Client: Which surface of the target does this minibinder cover?

Consultant: It covers the N-terminal helix and a neighbouring strand of a nuclear transport factor 2 family protein from Pseudomonadota. Every structure and binding outcome here is a computed prediction, not a measurement.

Client: The target sequence is: MYDSKKIIELVERYFDATYRGDVAQLRTVFDARATVVGEVNGQPYFKTIDEYLDGVASRKSPKEIGDNVVMELLALDVQGNIAIAKLHVRMLGFNYYNYFTIIRQRDTWLVITKTLTNVK

The starting binder, 81 residues long, is: MTVDASSVEAILARNLVSTDPDRPYAVLEPRLDGRLYRVTVEGVAAGDRVSVVLEREGDELAVDVLLNGRARPARVRIERL

Predicted structure:
Amino acid sequence: MYDSKKIIELVERYFDATYRGDVAQLRTVFDARATVVGEVNGQPYFKTIDEYLDGVASRKSPKEIGDNVVMELLALDVQGNIAIAKLHVRMLGFNYYNYFTIIRQRDTWLVITKTLTNVK
Amino acid sequence: MTVDASSVEAILARNLVSTDPDRPYAVLEPRLDGRLYRVTVEGVAAGDRVSVVLEREGDELAVDVLLNGRARPARVRIERL
């Protein structure tokens, strides 16, 4: 399977798991060392992956509340064993843009950093 | 000892979508490794955003289609120009 297809599938898994609030599936998307950083409503945001997933577990998912979401892969660049992806995620009253930095570990692509902001 | 390396070019381009309701398609002209391709994606509607990701490995070429930012099975034609 081509690397680009594996990374697209990784992003689709992120979208599905996020929609359902499925922490176990989300954990398969991220490297254990991953961080989630950036800003929310103009305030600095930093979480380890464990802290981020605790947050997901502690709130109702978009599926649980019947949220109308937007989840889009906007850009993908793959170079050797690294990649970047730009995502647009509108959910739970927020209009997020997520930039993923992605690494290949053995034969598995994992997100090492999710950098986020929300707009409007 | 030459190692064959995959070339990956992720090309997200929005091109004209056909306004013909009987033949809805989009045409994109991505460039990969200095070569221009024409990719025709069928089954798209007016207003759809269509992007393609090309990956070449040796003589093989893979095309993935994103429709409104989501991976979709799509009928495609690809030709090297």

All mutations are in the binder, and each variant is built on and compared with the best design so far, the reference. Would Glu60 to Leu with Gly69 to Ser make a stronger or a weaker candidate?

Consultant: Much weaker, the predictions suggest. In the reference, Glu60 on strand 5 hydrogen-bonds to target Tyr2, and Gly69 in the following loop pairs backbones with target Leu73. The variant cannot be placed reliably. Leucine lacks the hydrogen-bonding group and serine may strain the loop, so either could be responsible.

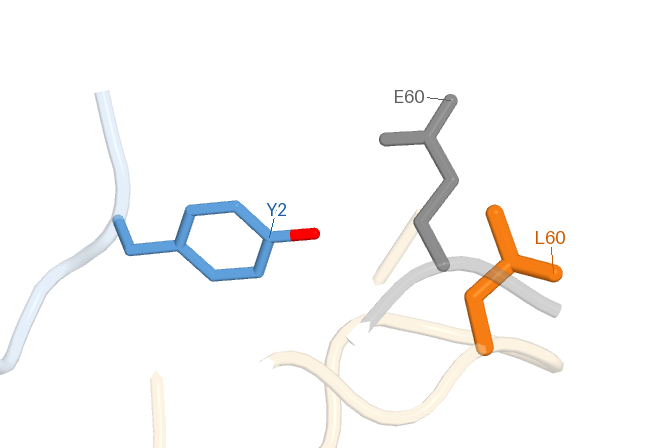
Glu60 to Leu near target Tyr2, with the old side chain gray, the new one orange and the target blue. These views use one predicted model apiece and draw its polar contacts as dashes; the text counts only contacts that most of the models share.

Client: Does Leu66 to Gln with Ala71 to Tyr reduce affinity?

Consultant: Yes, predicted affinity falls sharply. Leu66 on strand 5 rests against target Leu73, while loop residue Ala71 touches target Glu12 and bonds to it through its backbone. No dependable complex emerges after the change. Polar glutamine may suit Leu73 poorly, or tyrosine may be too bulky.

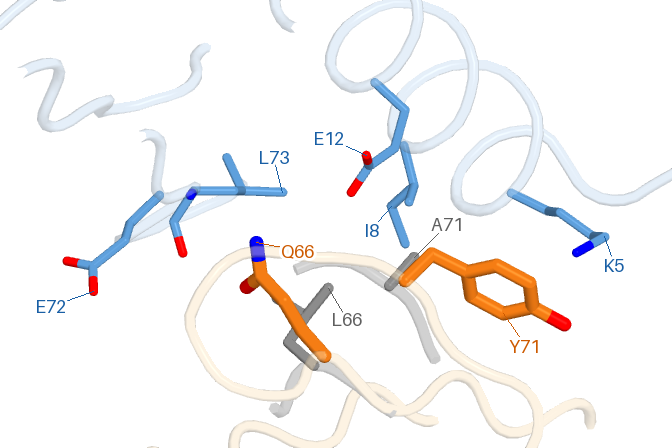
Leu66 to Gln and Ala71 to Tyr near target Ile8, Glu12 and Leu73.

Client: True or false: Ala62 to Phe with Ala71 to Leu weakens binding.

Consultant: False, modelled binding strengthens, and this becomes the reference. Phe62 on strand 5 keeps the contact with target Tyr2. Leu71 retains the backbone bond and also reaches target Lys5 and Ile8, while binder Asp64 gains packing and a hydrogen bond with Tyr2. The larger side chains probably fill space along the helix, though neither earns the credit alone.

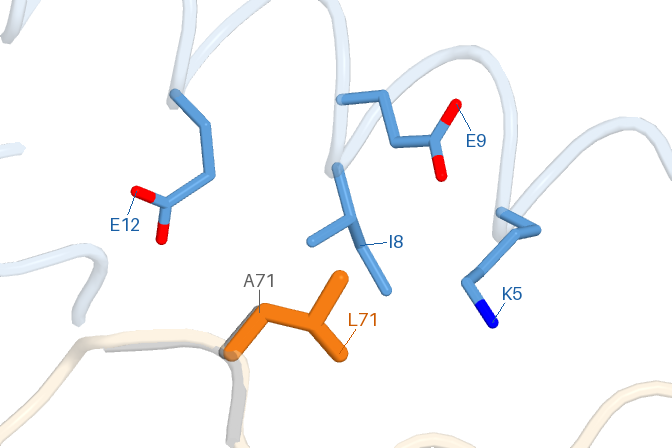
Ala71 to Leu beside target Lys5, Ile8, Glu9 and Glu12.

Client: Does the Arg70 to Asn variant gain or lose affinity?

Consultant: It loses a great deal of predicted affinity. Arg70, in the loop, lies against target Phe15 and forms a salt bridge with target Glu12. Asparagine offers only a hydrogen bond to the backbone of target Met71, and binder Leu71 loses some packing too. Arginine's length and charge both appear useful.

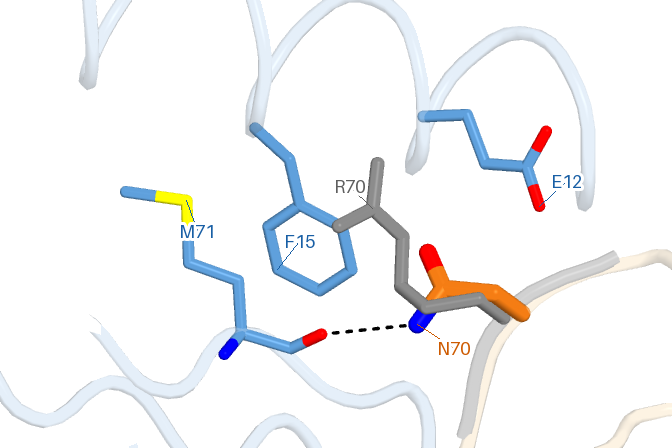
Arg70 to Asn among target Glu12, Phe15 and Met71.

Client: Could Leu71 to Asp cost the binder some grip?

Consultant: Yes, the modelled grip loosens greatly. Leucine covers target Lys5, Ile8 and Glu12, whereas aspartate leaves the binder without a credible placement. It probably gives up nonpolar contact while bringing negative charge close to Glu12.

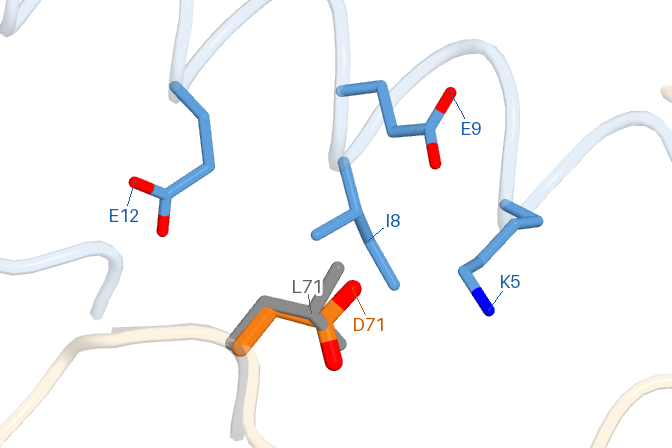
Leu71 to Asp beside target Lys5, Ile8, Glu9 and Glu12.

Client: Would Leu66 to Ile with Arg70 to Leu be stronger or weaker?

Consultant: Far weaker, by prediction. The original residues meet target Leu73, Glu12 and Phe15, but the variant's position is uncertain. Leucine cannot replace arginine's salt bridge, a plausible cause, although isoleucine's different branching may contribute.

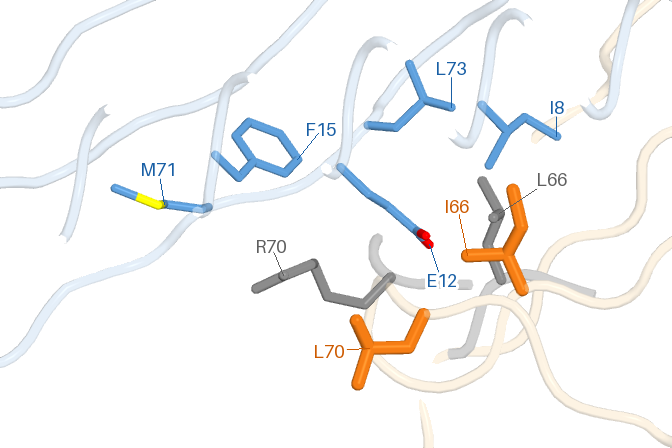
Leu66 to Ile and Arg70 to Leu near target Glu12, Phe15 and Leu73.

Client: Does Val63 to Leu with Leu66 to Met lower affinity?

Consultant: Yes, computed affinity drops steeply. On strand 5, Val63 only grazes target Tyr2, while Leu66 sits against target Leu73. Both replacements remain hydrophobic, yet no trustworthy arrangement results. Shape may matter, but the contacts do not settle where.

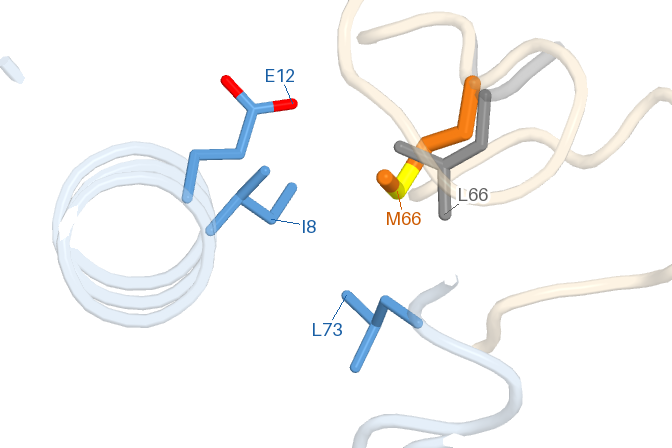
Leu66 to Met near target Ile8, Glu12 and Leu73.

Client: True or false: Glu9 to Arg with Ile11 to Val makes a weaker binder.

Consultant: False, it is predicted to bind better, and both mutations join the reference. On strand 1, Glu9 skims target Leu76 and Ile11 has no consistent partner. Now Arg9 brushes target Asp77, Val78 and Gln79, Val11 brushes Leu76, and binder Leu12 gains packing against target Leu74 and Ala75. Positive charge near Asp77 may help, or the strand may simply sit better.

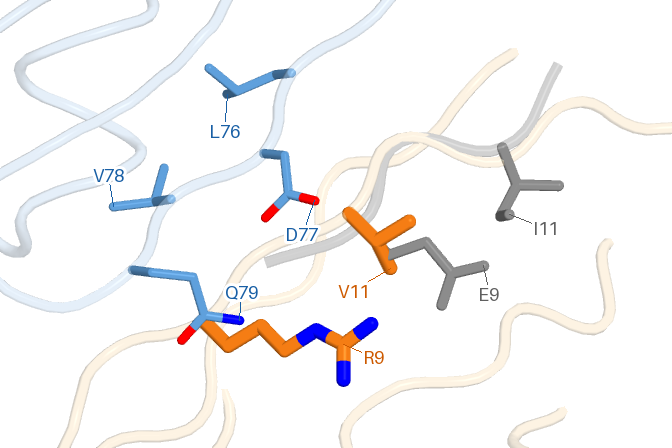
Glu9 to Arg and Ile11 to Val along target Leu76 through Gln79.

Client: Explain whether Leu12 to Tyr with Asn68 to Gly gains or loses affinity.

Consultant: It loses affinity in the predictions. Leu12 lies against target Leu73, Leu74 and Ala75. Tyrosine adds a hydrogen bond to the Leu74 backbone but gives up Leu73. In the loop, Asn68 lightly touches target Met71 and Glu72, and glycine keeps only the latter. Poorer packing or a floppier loop could explain it.

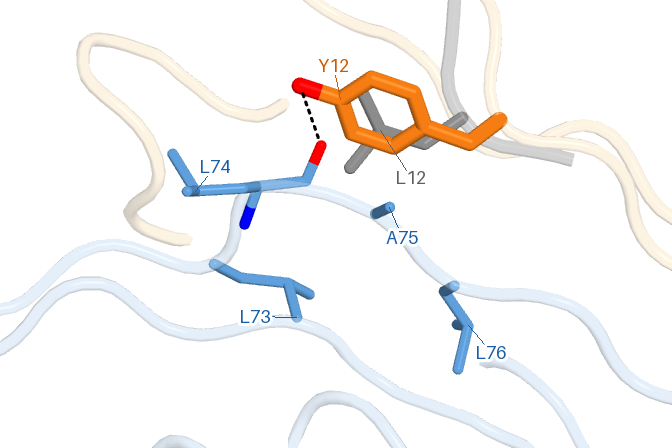
Leu12 to Tyr along target Leu73 through Leu76.

Client: Could Arg14 to Val with Gly69 to Ala loosen the grip?

Consultant: Yes, the expected grip is far looser. Arg14 on strand 1 has only a glancing contact with target Leu74, while Gly69 makes the backbone bond to target Leu73. The variant finds no convincing fit. Even a methyl group may disturb this loop, although Val14 could share the blame.

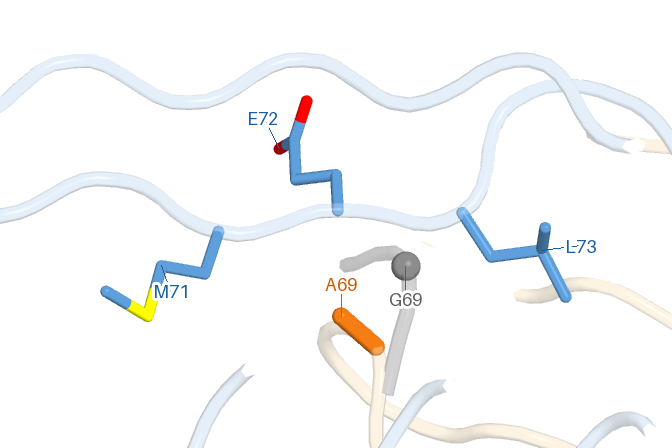
Gly69 to Ala beside target Met71, Glu72 and Leu73.

Client: Would Arg14 to Ala with Leu71 to Ile give a stronger or a weaker candidate?

Consultant: A much weaker one, as modelled. Ala14 loses the faint touch on target Leu74, and binder Asp64 stops packing against target Lys5. Yet Ile71 keeps all of leucine's partners on the helix, so the contacts do not explain a loss this large.

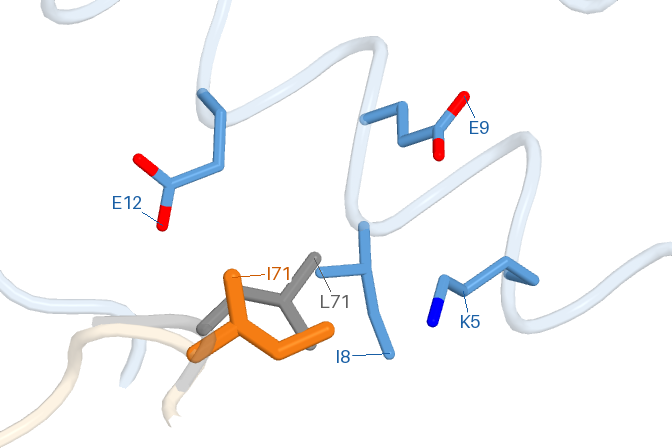
Leu71 to Ile beside target Lys5, Ile8, Glu9 and Glu12.

Client: Does Phe62 to Ala with Gly69 to Phe reduce affinity?

Consultant: Yes, the predicted reduction is large. Ala62 still meets target Tyr2, but Phe69 leans on target Glu72 in place of the backbone bond to target Leu73. The binder shifts, its Arg49 loses a salt bridge with Glu72, and its Asp64 leaves Tyr2. That fits a loop needing glycine, without isolating it.

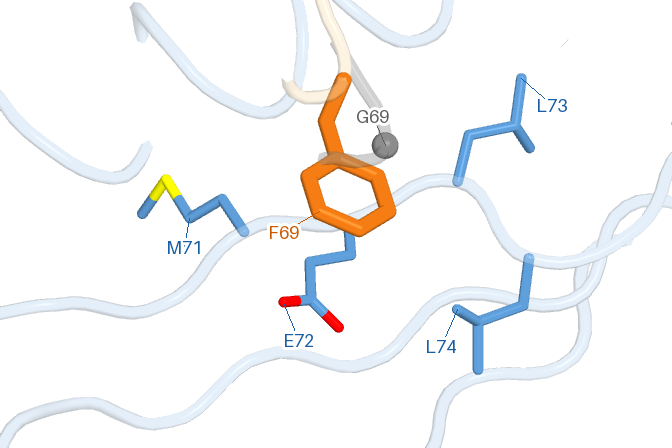
Gly69 to Phe along target Met71 through Leu74.

Client: True or false: Asp64 to Glu with Leu66 to Thr weakens the binder.

Consultant: True, computed binding is far weaker. Asp64 on strand 5 hydrogen-bonds to target Tyr2, forms a salt bridge with target Lys5 and touches target Ile8. The variant has no reliable binding position. Glutamate may overshoot that network, and threonine may cover target Leu73 less well than leucine.

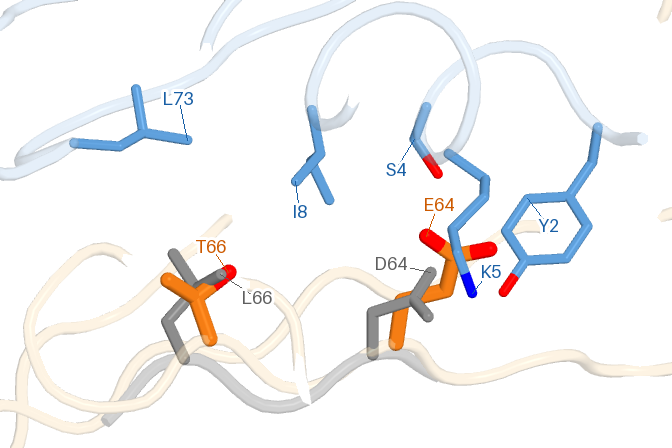
Asp64 to Glu and Leu66 to Thr near target Tyr2, Lys5, Ile8 and Leu73.

Client: Is affinity gained or lost with Glu55 to Met and Val63 to Ile?

Consultant: Lost, according to the predictions. Glu55 on strand 4 hydrogen-bonds to target Asp3 and Ser4. Methionine keeps the packing there without those bonds, and Ile63, like valine, hardly reaches target Tyr2. Binder Arg9 and Arg70 gain salt bridges, but the binder's loop loses its bond to target Leu73 and some packing on target Phe15 and Glu12. Those distant losses may matter most.

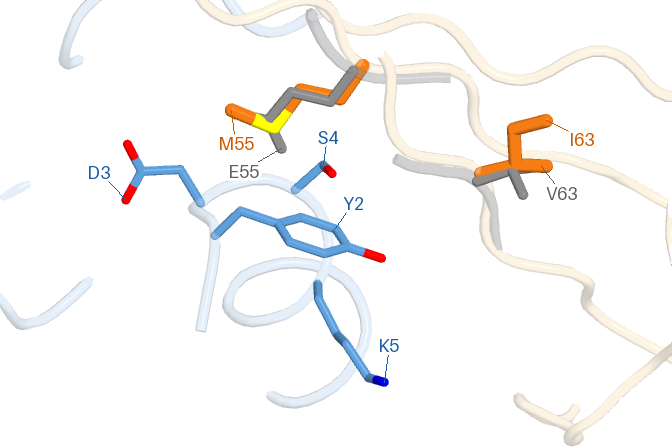
Glu55 to Met and Val63 to Ile near target Tyr2 through Lys5.

Client: Could Asp64 to Tyr with Leu71 to Ser cost some grip?

Consultant: Yes, the predicted grip loosens. Tyr64 still touches target Lys5 and Ile8 but lacks aspartate's salt bridge and its bond to target Tyr2. Ser71 adds a hydrogen bond to target Glu12 while surrendering leucine's packing, and the loop loses contacts with target Leu73 and Phe15. Gains elsewhere apparently do not compensate.

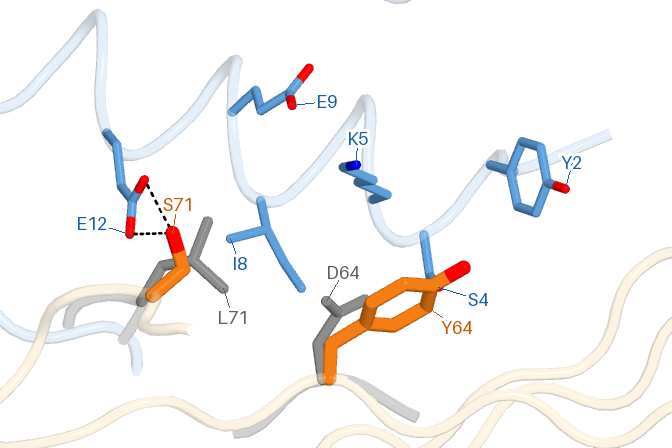
Asp64 to Tyr and Leu71 to Ser near target Tyr2, Lys5, Ile8 and Glu12.

Client: Would Glu55 to Ala be stronger or weaker?

Consultant: Stronger, it seems from the modelling, so it is kept. Alanine gives up glutamate's hydrogen bonds and only grazes target Ser4, but removes a negative charge beside target Asp3. Binder Glu57 now meets target Tyr2 and bonds to the Asp3 backbone, and binder Arg9 bonds to target Gln79. A small residue may let Glu57 take over where methionine would not.

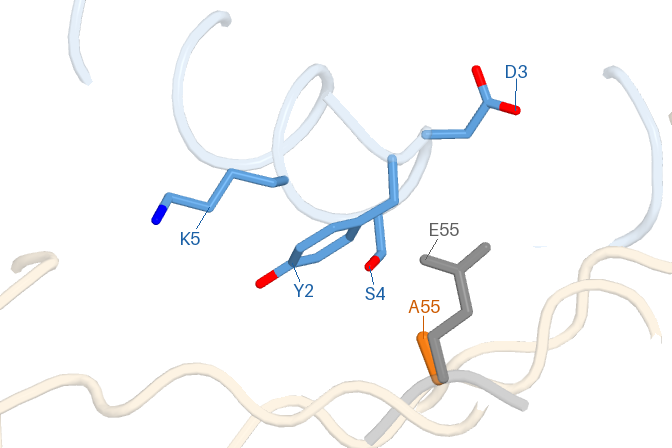
Glu55 to Ala near target Tyr2 through Lys5.

Client: Which design is best overall?

Consultant: This one, carrying Glu9 to Arg, Ile11 to Val, Glu55 to Ala, Ala62 to Phe and Ala71 to Leu. It is predicted to bind far better than the start, and its sequence is: MTVDASSVRAVLARNLVSTDPDRPYAVLEPRLDGRLYRVTVEGVAAGDRVSVVLAREGDELFVDVLLNGRLRPARVRIERL

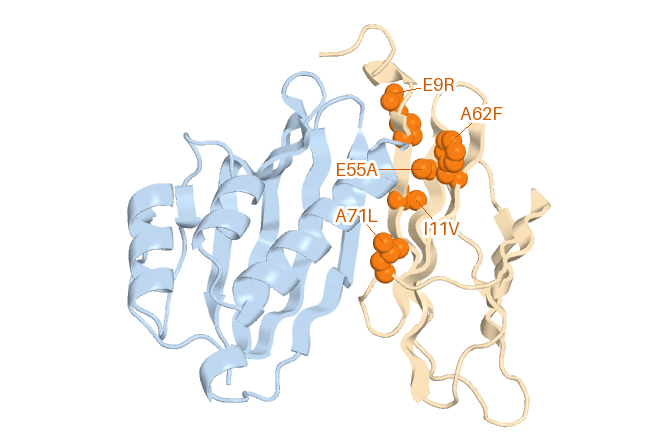
The final complex, with the target pale blue, the binder pale orange and the mutated side chains as orange spheres.

Client: What does this target want from a binder?

Consultant: The predictions favor a loop that bridges the target's helix and strand. Glycine at binder position 69 pairs with target Leu73, arginine at 70 reaches target Glu12, Phe15 and Asp16, and leucine at 71 covers target Ile8. Nearby, they favor leucine at 66 against Leu73, aspartate at 64 for target Tyr2 and Lys5, phenylalanine at 62, and a small residue at 55 beside binder Glu57. Binder strand 1 pairs backbones with the target's strand, with Leu12 supplying packing and Arg9 a polar contact.

They argue most directly against asparagine at 70 and aspartate at 71. Every variant altering 64, 66 or 69 also fares worse, though always with a second mutation, so even conservative swaps there deserve caution.